The target is a tail fiber assembly protein from Enterobacterales.

Target sequence: MKIFYSAKNNGFFPEELQSIYMLSDSGWPADAIEITQSEYNKLMQGRDDGKVITADSNGSPVLSDPPAPNQEDLTANAEEQRNALMVIATEKIAPLQDAVDLDDATDAEKARLIAWKKYRVLLNRLDVTKAPDITWPDTPSL

Starting minibinder sequence: SSALEKIEEILERDEGVSEEEREELIREAEKLKEEGMEEAVEEFLRVIEIMEEAGPPNPGEILKLALKKITEKYEAQQ

The two are predicted to dock like this:
Amino acid sequence: MKIFYSAKNNGFFPEELQSIYMLSDSGWPADAIEITQSEYNKLMQGRDDGKVITADSNGSPVLSDPPAPNQEDLTANAEEQRNALMVIATEKIAPLQDAVDLDDATDAEKARLIAWKKYRVLLNRLDVTKAPDITWPDTPSL
Amino acid sequence: SSALEKIEEILERDEGVSEEEREELIREAEKLKEEGMEEAVEEFLRVIEIMEEAGPPNPGEILKLALKKITEKYEAQQ
Repeated sequence: MKIFYSAKNNGFFPEELQSIYMLSDSGWPADAIEITQSEYNKLMQGRDDGKVITADSNGSPVLSDPPAPNQEDLTANAEEQRNALMVIATEKIAPLQDAVDLDDATDAEKARLIAWKKYRVLLNRLDVTKAPDITWPDTPSL
Repeated sequence: SSALEKIEEILERDEGVSEEEREELIREAEKLKEEGMEEAVEEFLRVIEIMEEAGPPNPGEILKLALKKITEKYEAQQ
């Protein structure tokens, strides 16, 4: 199968689809260069191994190390994780709190309530802008 | 699994195809199968597999055009 690479699109275009692309509004890329099946296979293997493909100054595809995660992404991921854990803690707390409010909680239920409330307090205090250097509190047993 | 099941599986994980485009493509592929055009469904699956492997741009637009051309091809043979 003949494969073409477009630096403009940073994408591979199989010759088998050329006639379809020519009919499309996007068209076949004017900067497409043919690459060998051997080159294509090496690029795909490198991508599977975690590398990224970019164009060099000649418009040819090359493998590079992926960029490091930026702080904004690290913070967003940590915030999402904290929010998910906050939901879980709130769900665990609600029925335990009801039992306490009704003067019907067992000693075990009171202990679990305290543990889950302490956990939720610690989660709320996390500074997610310090990701990935966050000390996550231990999830209570039960 | 059938060619249609594989088409559905691949399209569901394809982030470059909108939900509307996915539903349209699956419906048209189902129509081809109902009309007994199994070879057309298999040809469309091959296009989807090529698109998934190579990852060229505008997959929704290109898959719709490809399916239209495949449909026309097999209808002309009848």

All structures and binding outcomes described here are computed predictions, not measurements.

The first step is I62R, in helix 4 of the binder. With it in place, predicted binding falls sharply. The original isoleucine rests against target I20 and Y21, while the arginine variant cannot be placed on the target with confidence. A likely cause is the cost of putting a long, charged side chain on a hydrophobic patch. The starting design remains the current lead.

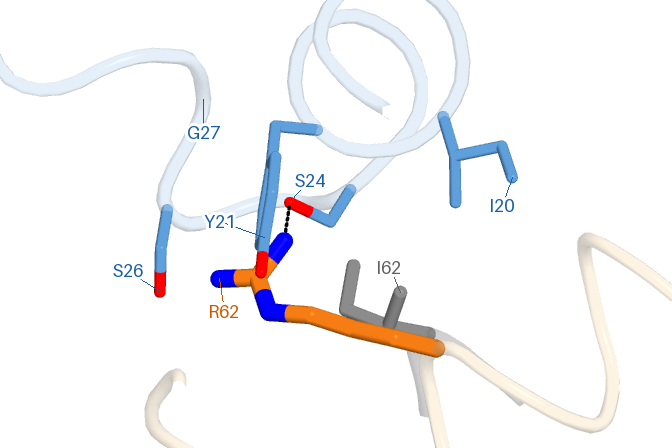
Binder I62R beside target I20, Y21, S24, S26 and G27, with the old side chain gray, the new one orange and target residues blue. These views use one predicted model apiece and draw its polar contacts as dashes; the discussion ignores those that don't recur across predictions.

If E61F is applied to the same helix, binding is expected to go down steeply. Binder E61 lies against target S24 and hydrogen-bonds to S26 and the backbone of D25, despite the nearby negative charge of D25. The variant has no reliable modelled position, but a phenylalanine side chain cannot make those hydrogen bonds and probably suits this polar loop poorly. E61 stays.

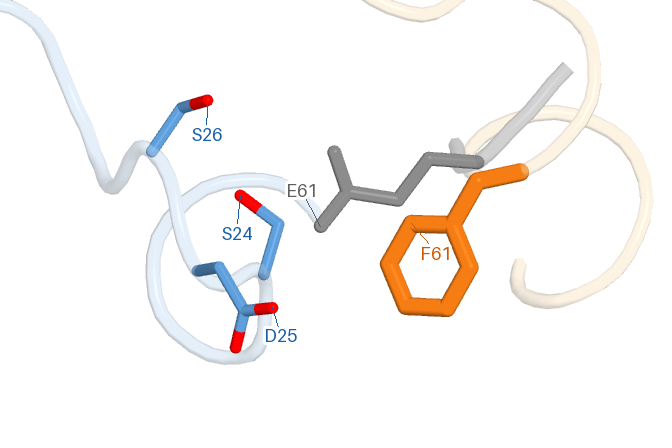
Binder E61F with target S24, D25 and S26.

After I62F, the modelled interface with the target is plausibly less stable. Phenylalanine keeps the position hydrophobic, yet the way this variant docks is uncertain, so its contacts are unknown. The ring may fit less well than the branched isoleucine against target I20 and Y21. The substitution is dropped.

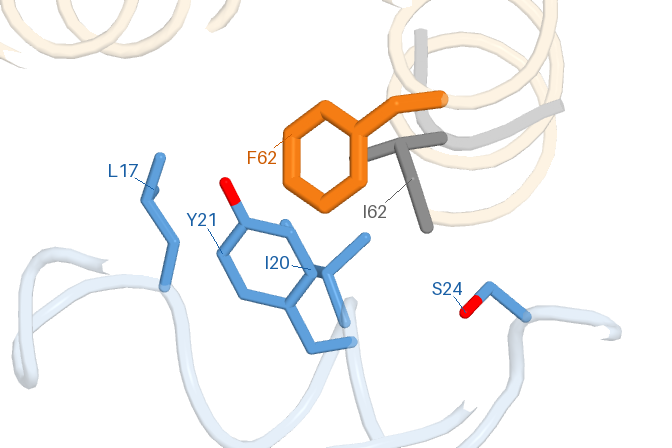
Binder I62F with target L17, I20, Y21 and S24.

It seems that P57F, in the binder loop between helices 3 and 4, is favorable to predicted binding. Proline touches target F13 and makes a backbone hydrogen bond to Y21. Phenylalanine keeps both contacts, reaches target N9 and G11, and adds a backbone-to-backbone hydrogen bond with F12. Nearby, binder P56 shifts from target F13 and Y21 to P14, and binder N58 loses its hydrogen bond to target S26. The gain may come from both the larger side chain and the backbone NH that proline lacks. This variant becomes the current lead.

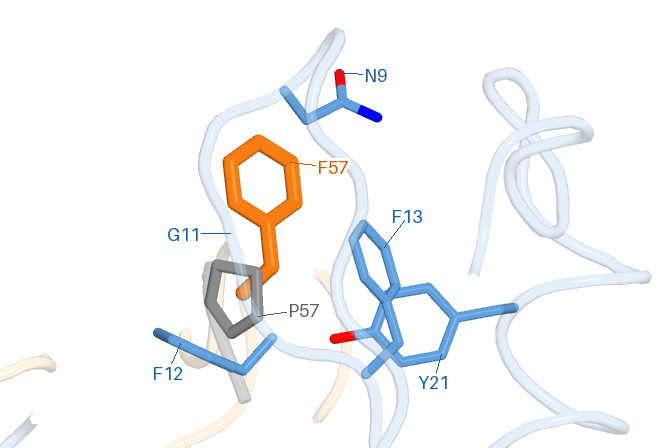
Binder P57F with target N9, G11, F12, F13 and Y21, the old binder superimposed on the new pose.

When P56I is introduced one position earlier in the loop, the predicted complex is about as tight as before. Both side chains sit against target P14 and L17, so isoleucine appears to offer nothing that proline does not already supply. The current lead keeps P56.

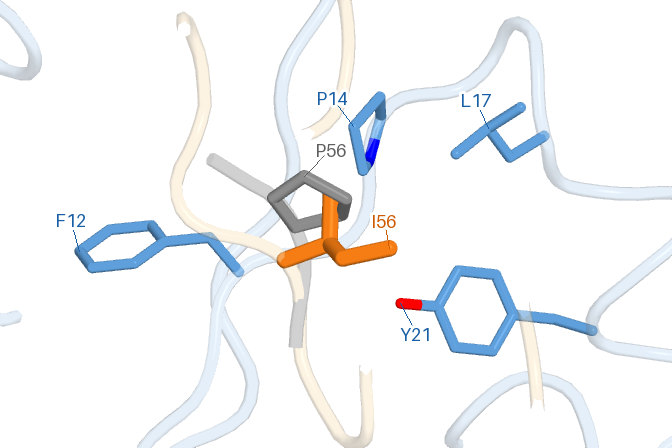
Binder P56I with target F12, P14, L17 and Y21.

With G55E in place in the same loop, computed binding rises. Glycine only grazes target Y40, whereas glutamate forms a salt bridge with target R47 and a backbone hydrogen bond to Y40. Binder A54 trades its own hydrogen bond to Y40 for a packing contact, and binder R46 gains a salt bridge with target E16. The new charge pairing is a reasonable explanation. G55E joins P57F in the current lead.

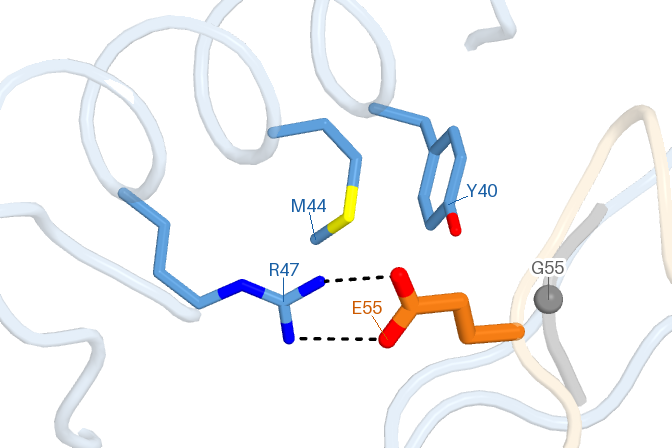
Binder G55E with target Y40, M44 and R47.

If F57P is applied to the binder, restoring the original proline, binding is predicted to go down. Position 57 still meets target F13 and Y21 but loses N9, G11 and the backbone bond with F12. Contacts shift elsewhere too: binder M51 gains target L17, for example, while the salt bridge from binder R46 to target E16 disappears. Phenylalanine thus outperforms proline with or without E55, and it is retained.

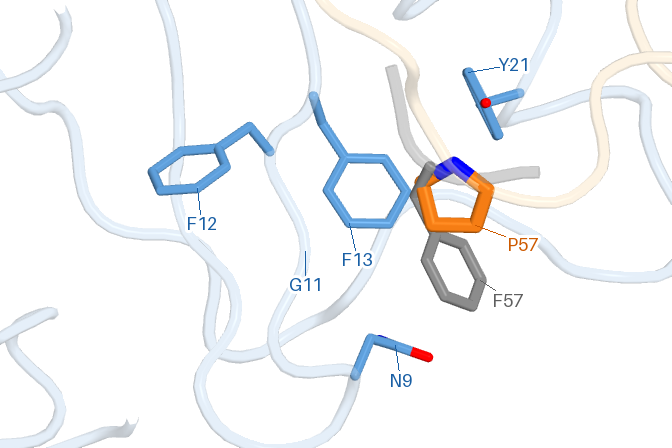
Binder F57P with target N9, G11, F12, F13 and Y21.

The predicted interface after F57V is plausibly less stable. Valine preserves the backbone hydrogen bonds to target F12 and Y21 and the packing against G11 and F13, but falls short of N9. Among other shifts, binder P56 loses contact with target L17. Having a backbone NH is apparently not enough, and side-chain reach seems to matter as well. The current lead is unchanged.

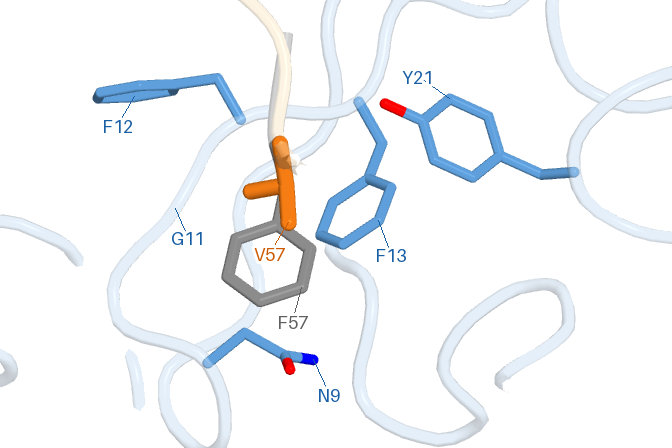
Binder F57V with target N9, G11, F12, F13 and Y21.

It seems that A54F, placed at the end of helix 3 in the current lead, is inconsequential for predicted binding. Alanine touches target I3 and Y40, and phenylalanine extends this to M1, P14 and Q37. The contacts do not explain why the wider footprint brings no benefit. A54 stays.

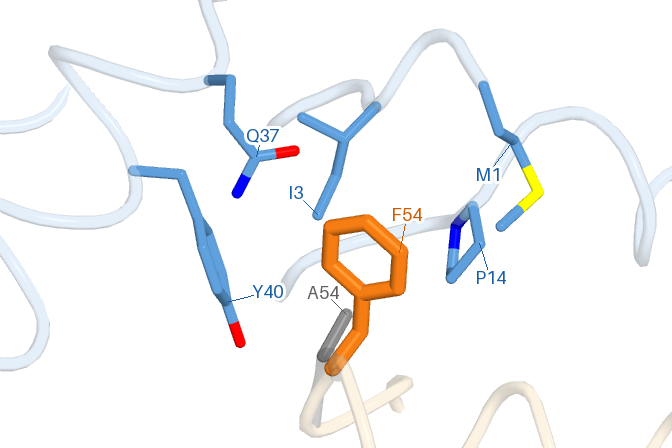
Binder A54F with target M1, I3, P14, Q37 and Y40.

When F57L is introduced, the complex has much the same computed strength. Leucine gives up target G11 but still lies against N9 and F13, with the backbone bonds to F12 and Y21 intact. Leucine and phenylalanine both reach N9, while valine and proline do not, which suggests that reach matters more here than aromaticity. The current lead keeps F57.

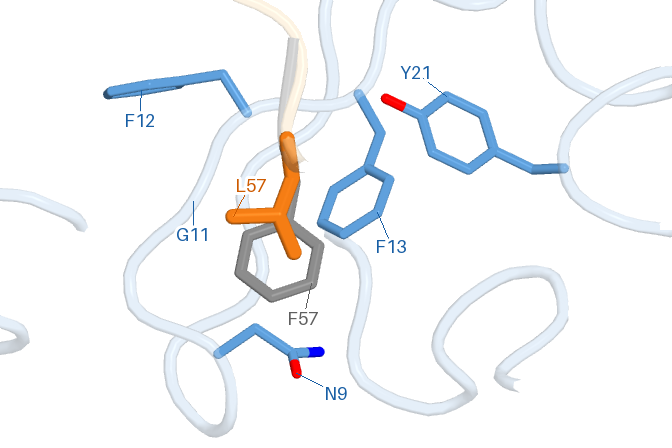
Binder F57L with target N9, G11, F12, F13 and Y21.

With L65Q in place in helix 4, predicted binding stays about level. Leucine covers target I20, L23 and S24, and glutamine retains I20 and L23. Binder E61 gains hydrogen bonds to target S26 and the D25 backbone, though it also nears the charge of D25, and binder R46 loses its salt bridge. These changes may offset one another. The substitution is not carried forward.

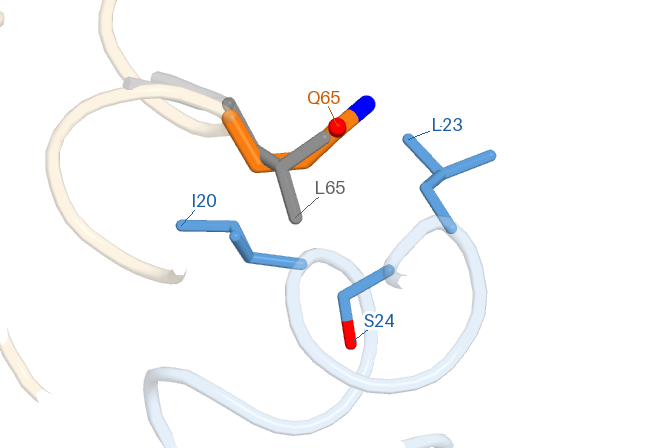
Binder L65Q with target I20, L23 and S24.

If E61D is applied to the binder, binding is expected to stay roughly flat. In the current lead, E61 only brushes target S24 and D25, and the shorter aspartate makes no lasting contact with the target. This step keeps the charge and probably has little contact to lose. E61 is retained.

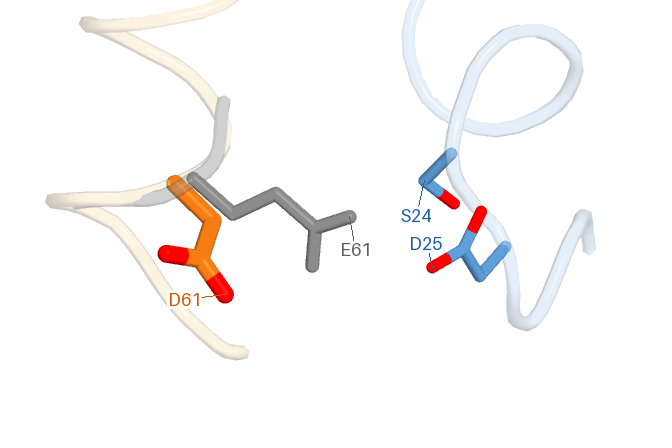
Binder E61D with target S24 and D25.

After K69L, farther along helix 4, the modelled interface is plausibly less stable. Lysine hardly reaches target L23, while leucine settles against it. Binder E61 also comes close to the like charge of target D25, but that happens with L65Q too, at no net cost, so the contacts give no clear explanation. K69 stays.

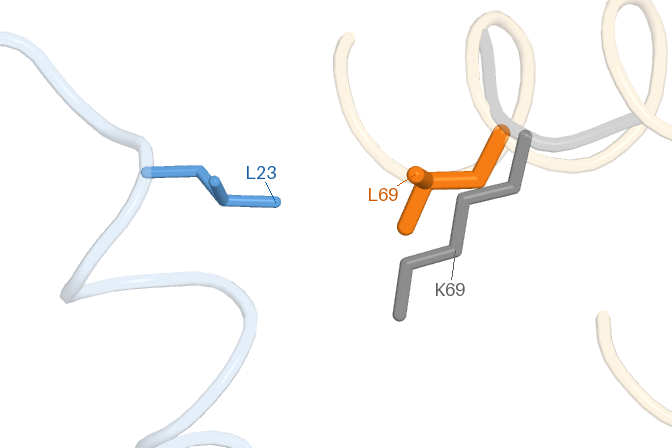
Binder K69L with target L23.

It seems that I62Y, when placed in the current lead, is strongly unfavorable to predicted binding. Tyrosine keeps the contacts of isoleucine with target I20 and Y21 and adds S24, so no lost contact accounts for the drop. Taken with I62R and I62F, this step suggests that the site accommodates a compact aliphatic side chain better than a long or aromatic one. The substitution is discarded.

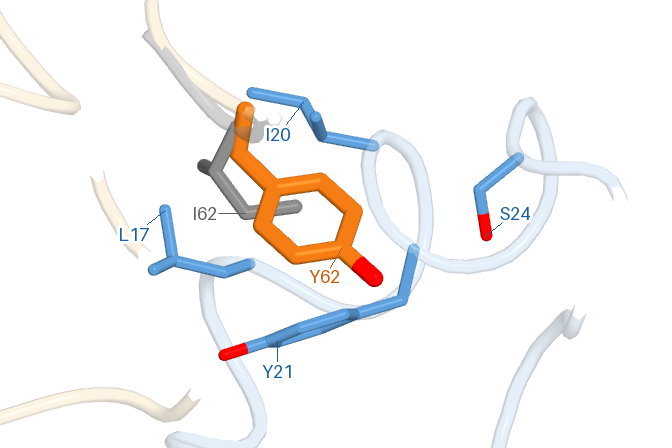
Binder I62Y with target L17, I20, Y21 and S24.

When A54W is introduced, the predicted complex is essentially no different in strength. Like phenylalanine, tryptophan adds target M1, P14 and Q37 to the contacts that alanine makes with I3 and Y40. The position appears to have room for a large ring without rewarding it. The current lead keeps alanine.

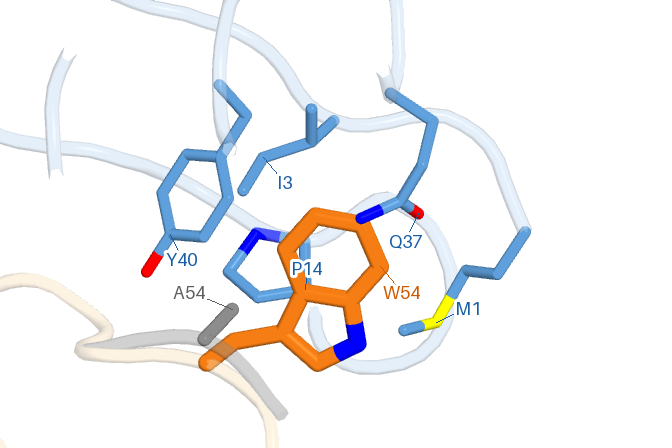
Binder A54W with target M1, I3, P14, Q37 and Y40.

With E55Q in place, computed binding holds about level. Glutamine replaces the salt bridge to target R47 with a hydrogen bond and loses the backbone bond to Y40. This refines the reading of G55E: a polar side chain that reaches R47 may be sufficient, even without a negative charge. E55 remains in the current lead.

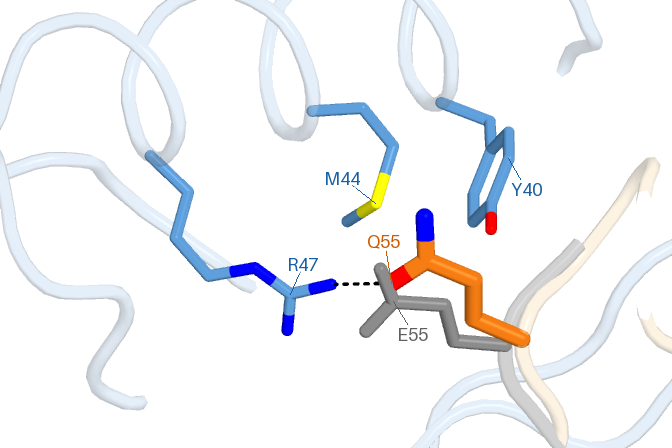
Binder E55Q with target Y40, M44 and R47.

If P56A is applied to the binder loop, binding is predicted to go up. Proline touches target P14 and L17, and alanine keeps only P14, but binder M51 now meets L17. Binder E53 and A54 gain backbone hydrogen bonds to target Y40, which loses its packing with A54 and its bond with E55. A smaller, less constrained residue may let helix 3 settle better against the target. The substitution is kept.

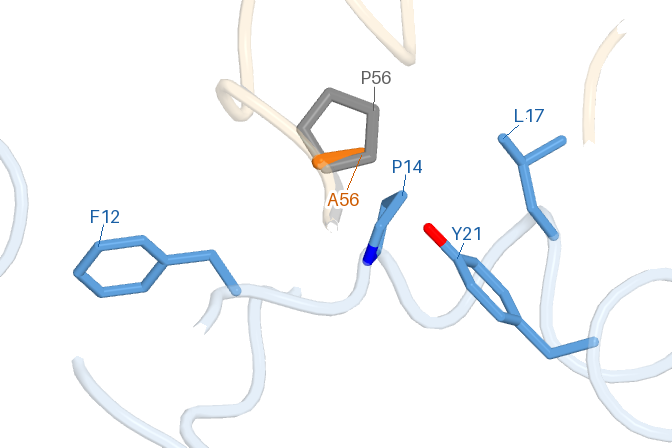
Binder P56A with target F12, P14, L17 and Y21.

The best design overall carries G55E, P56A and P57F. It is predicted to bind far better than the starting design, and its interface is modelled with confidence.

Final sequence: SSALEKIEEILERDEGVSEEEREELIREAEKLKEEGMEEAVEEFLRVIEIMEEAEAFNPGEILKLALKKITEKYEAQQ

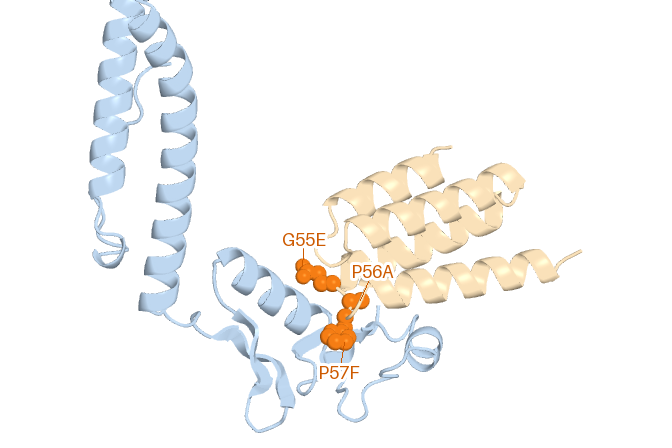
The whole final complex, with the target pale blue, the binder pale orange and the side chains that differ from the start shown as orange spheres.

For this target, the predictions favor a binder with two helices that cover a hydrophobic patch and a connecting loop that pairs with the target backbone at F12. In that loop, position 57 does best with a backbone NH and a hydrophobic side chain long enough to span target F13 and N9. Phenylalanine and leucine serve about equally, while valine and proline fare worse. Position 56 favors alanine over proline against target P14, and isoleucine brings no gain. Position 55 favors a polar partner for target R47, either glutamate or glutamine.

In helix 3, binder V47, I50 and M51 cover target L17, and binder R46 pairs with target E16, although none of these positions is tested by substitution. In helix 4, the predictions favor keeping isoleucine at 62 against target I20 and Y21, an acidic residue at 61 and lysine at 69. They argue against arginine, phenylalanine or tyrosine at 62, phenylalanine at 61 and leucine at 69. Binder position 65 accepts leucine or glutamine, and position 54 accepts alanine or a large aromatic ring, but touching more of the target does not by itself improve predicted binding.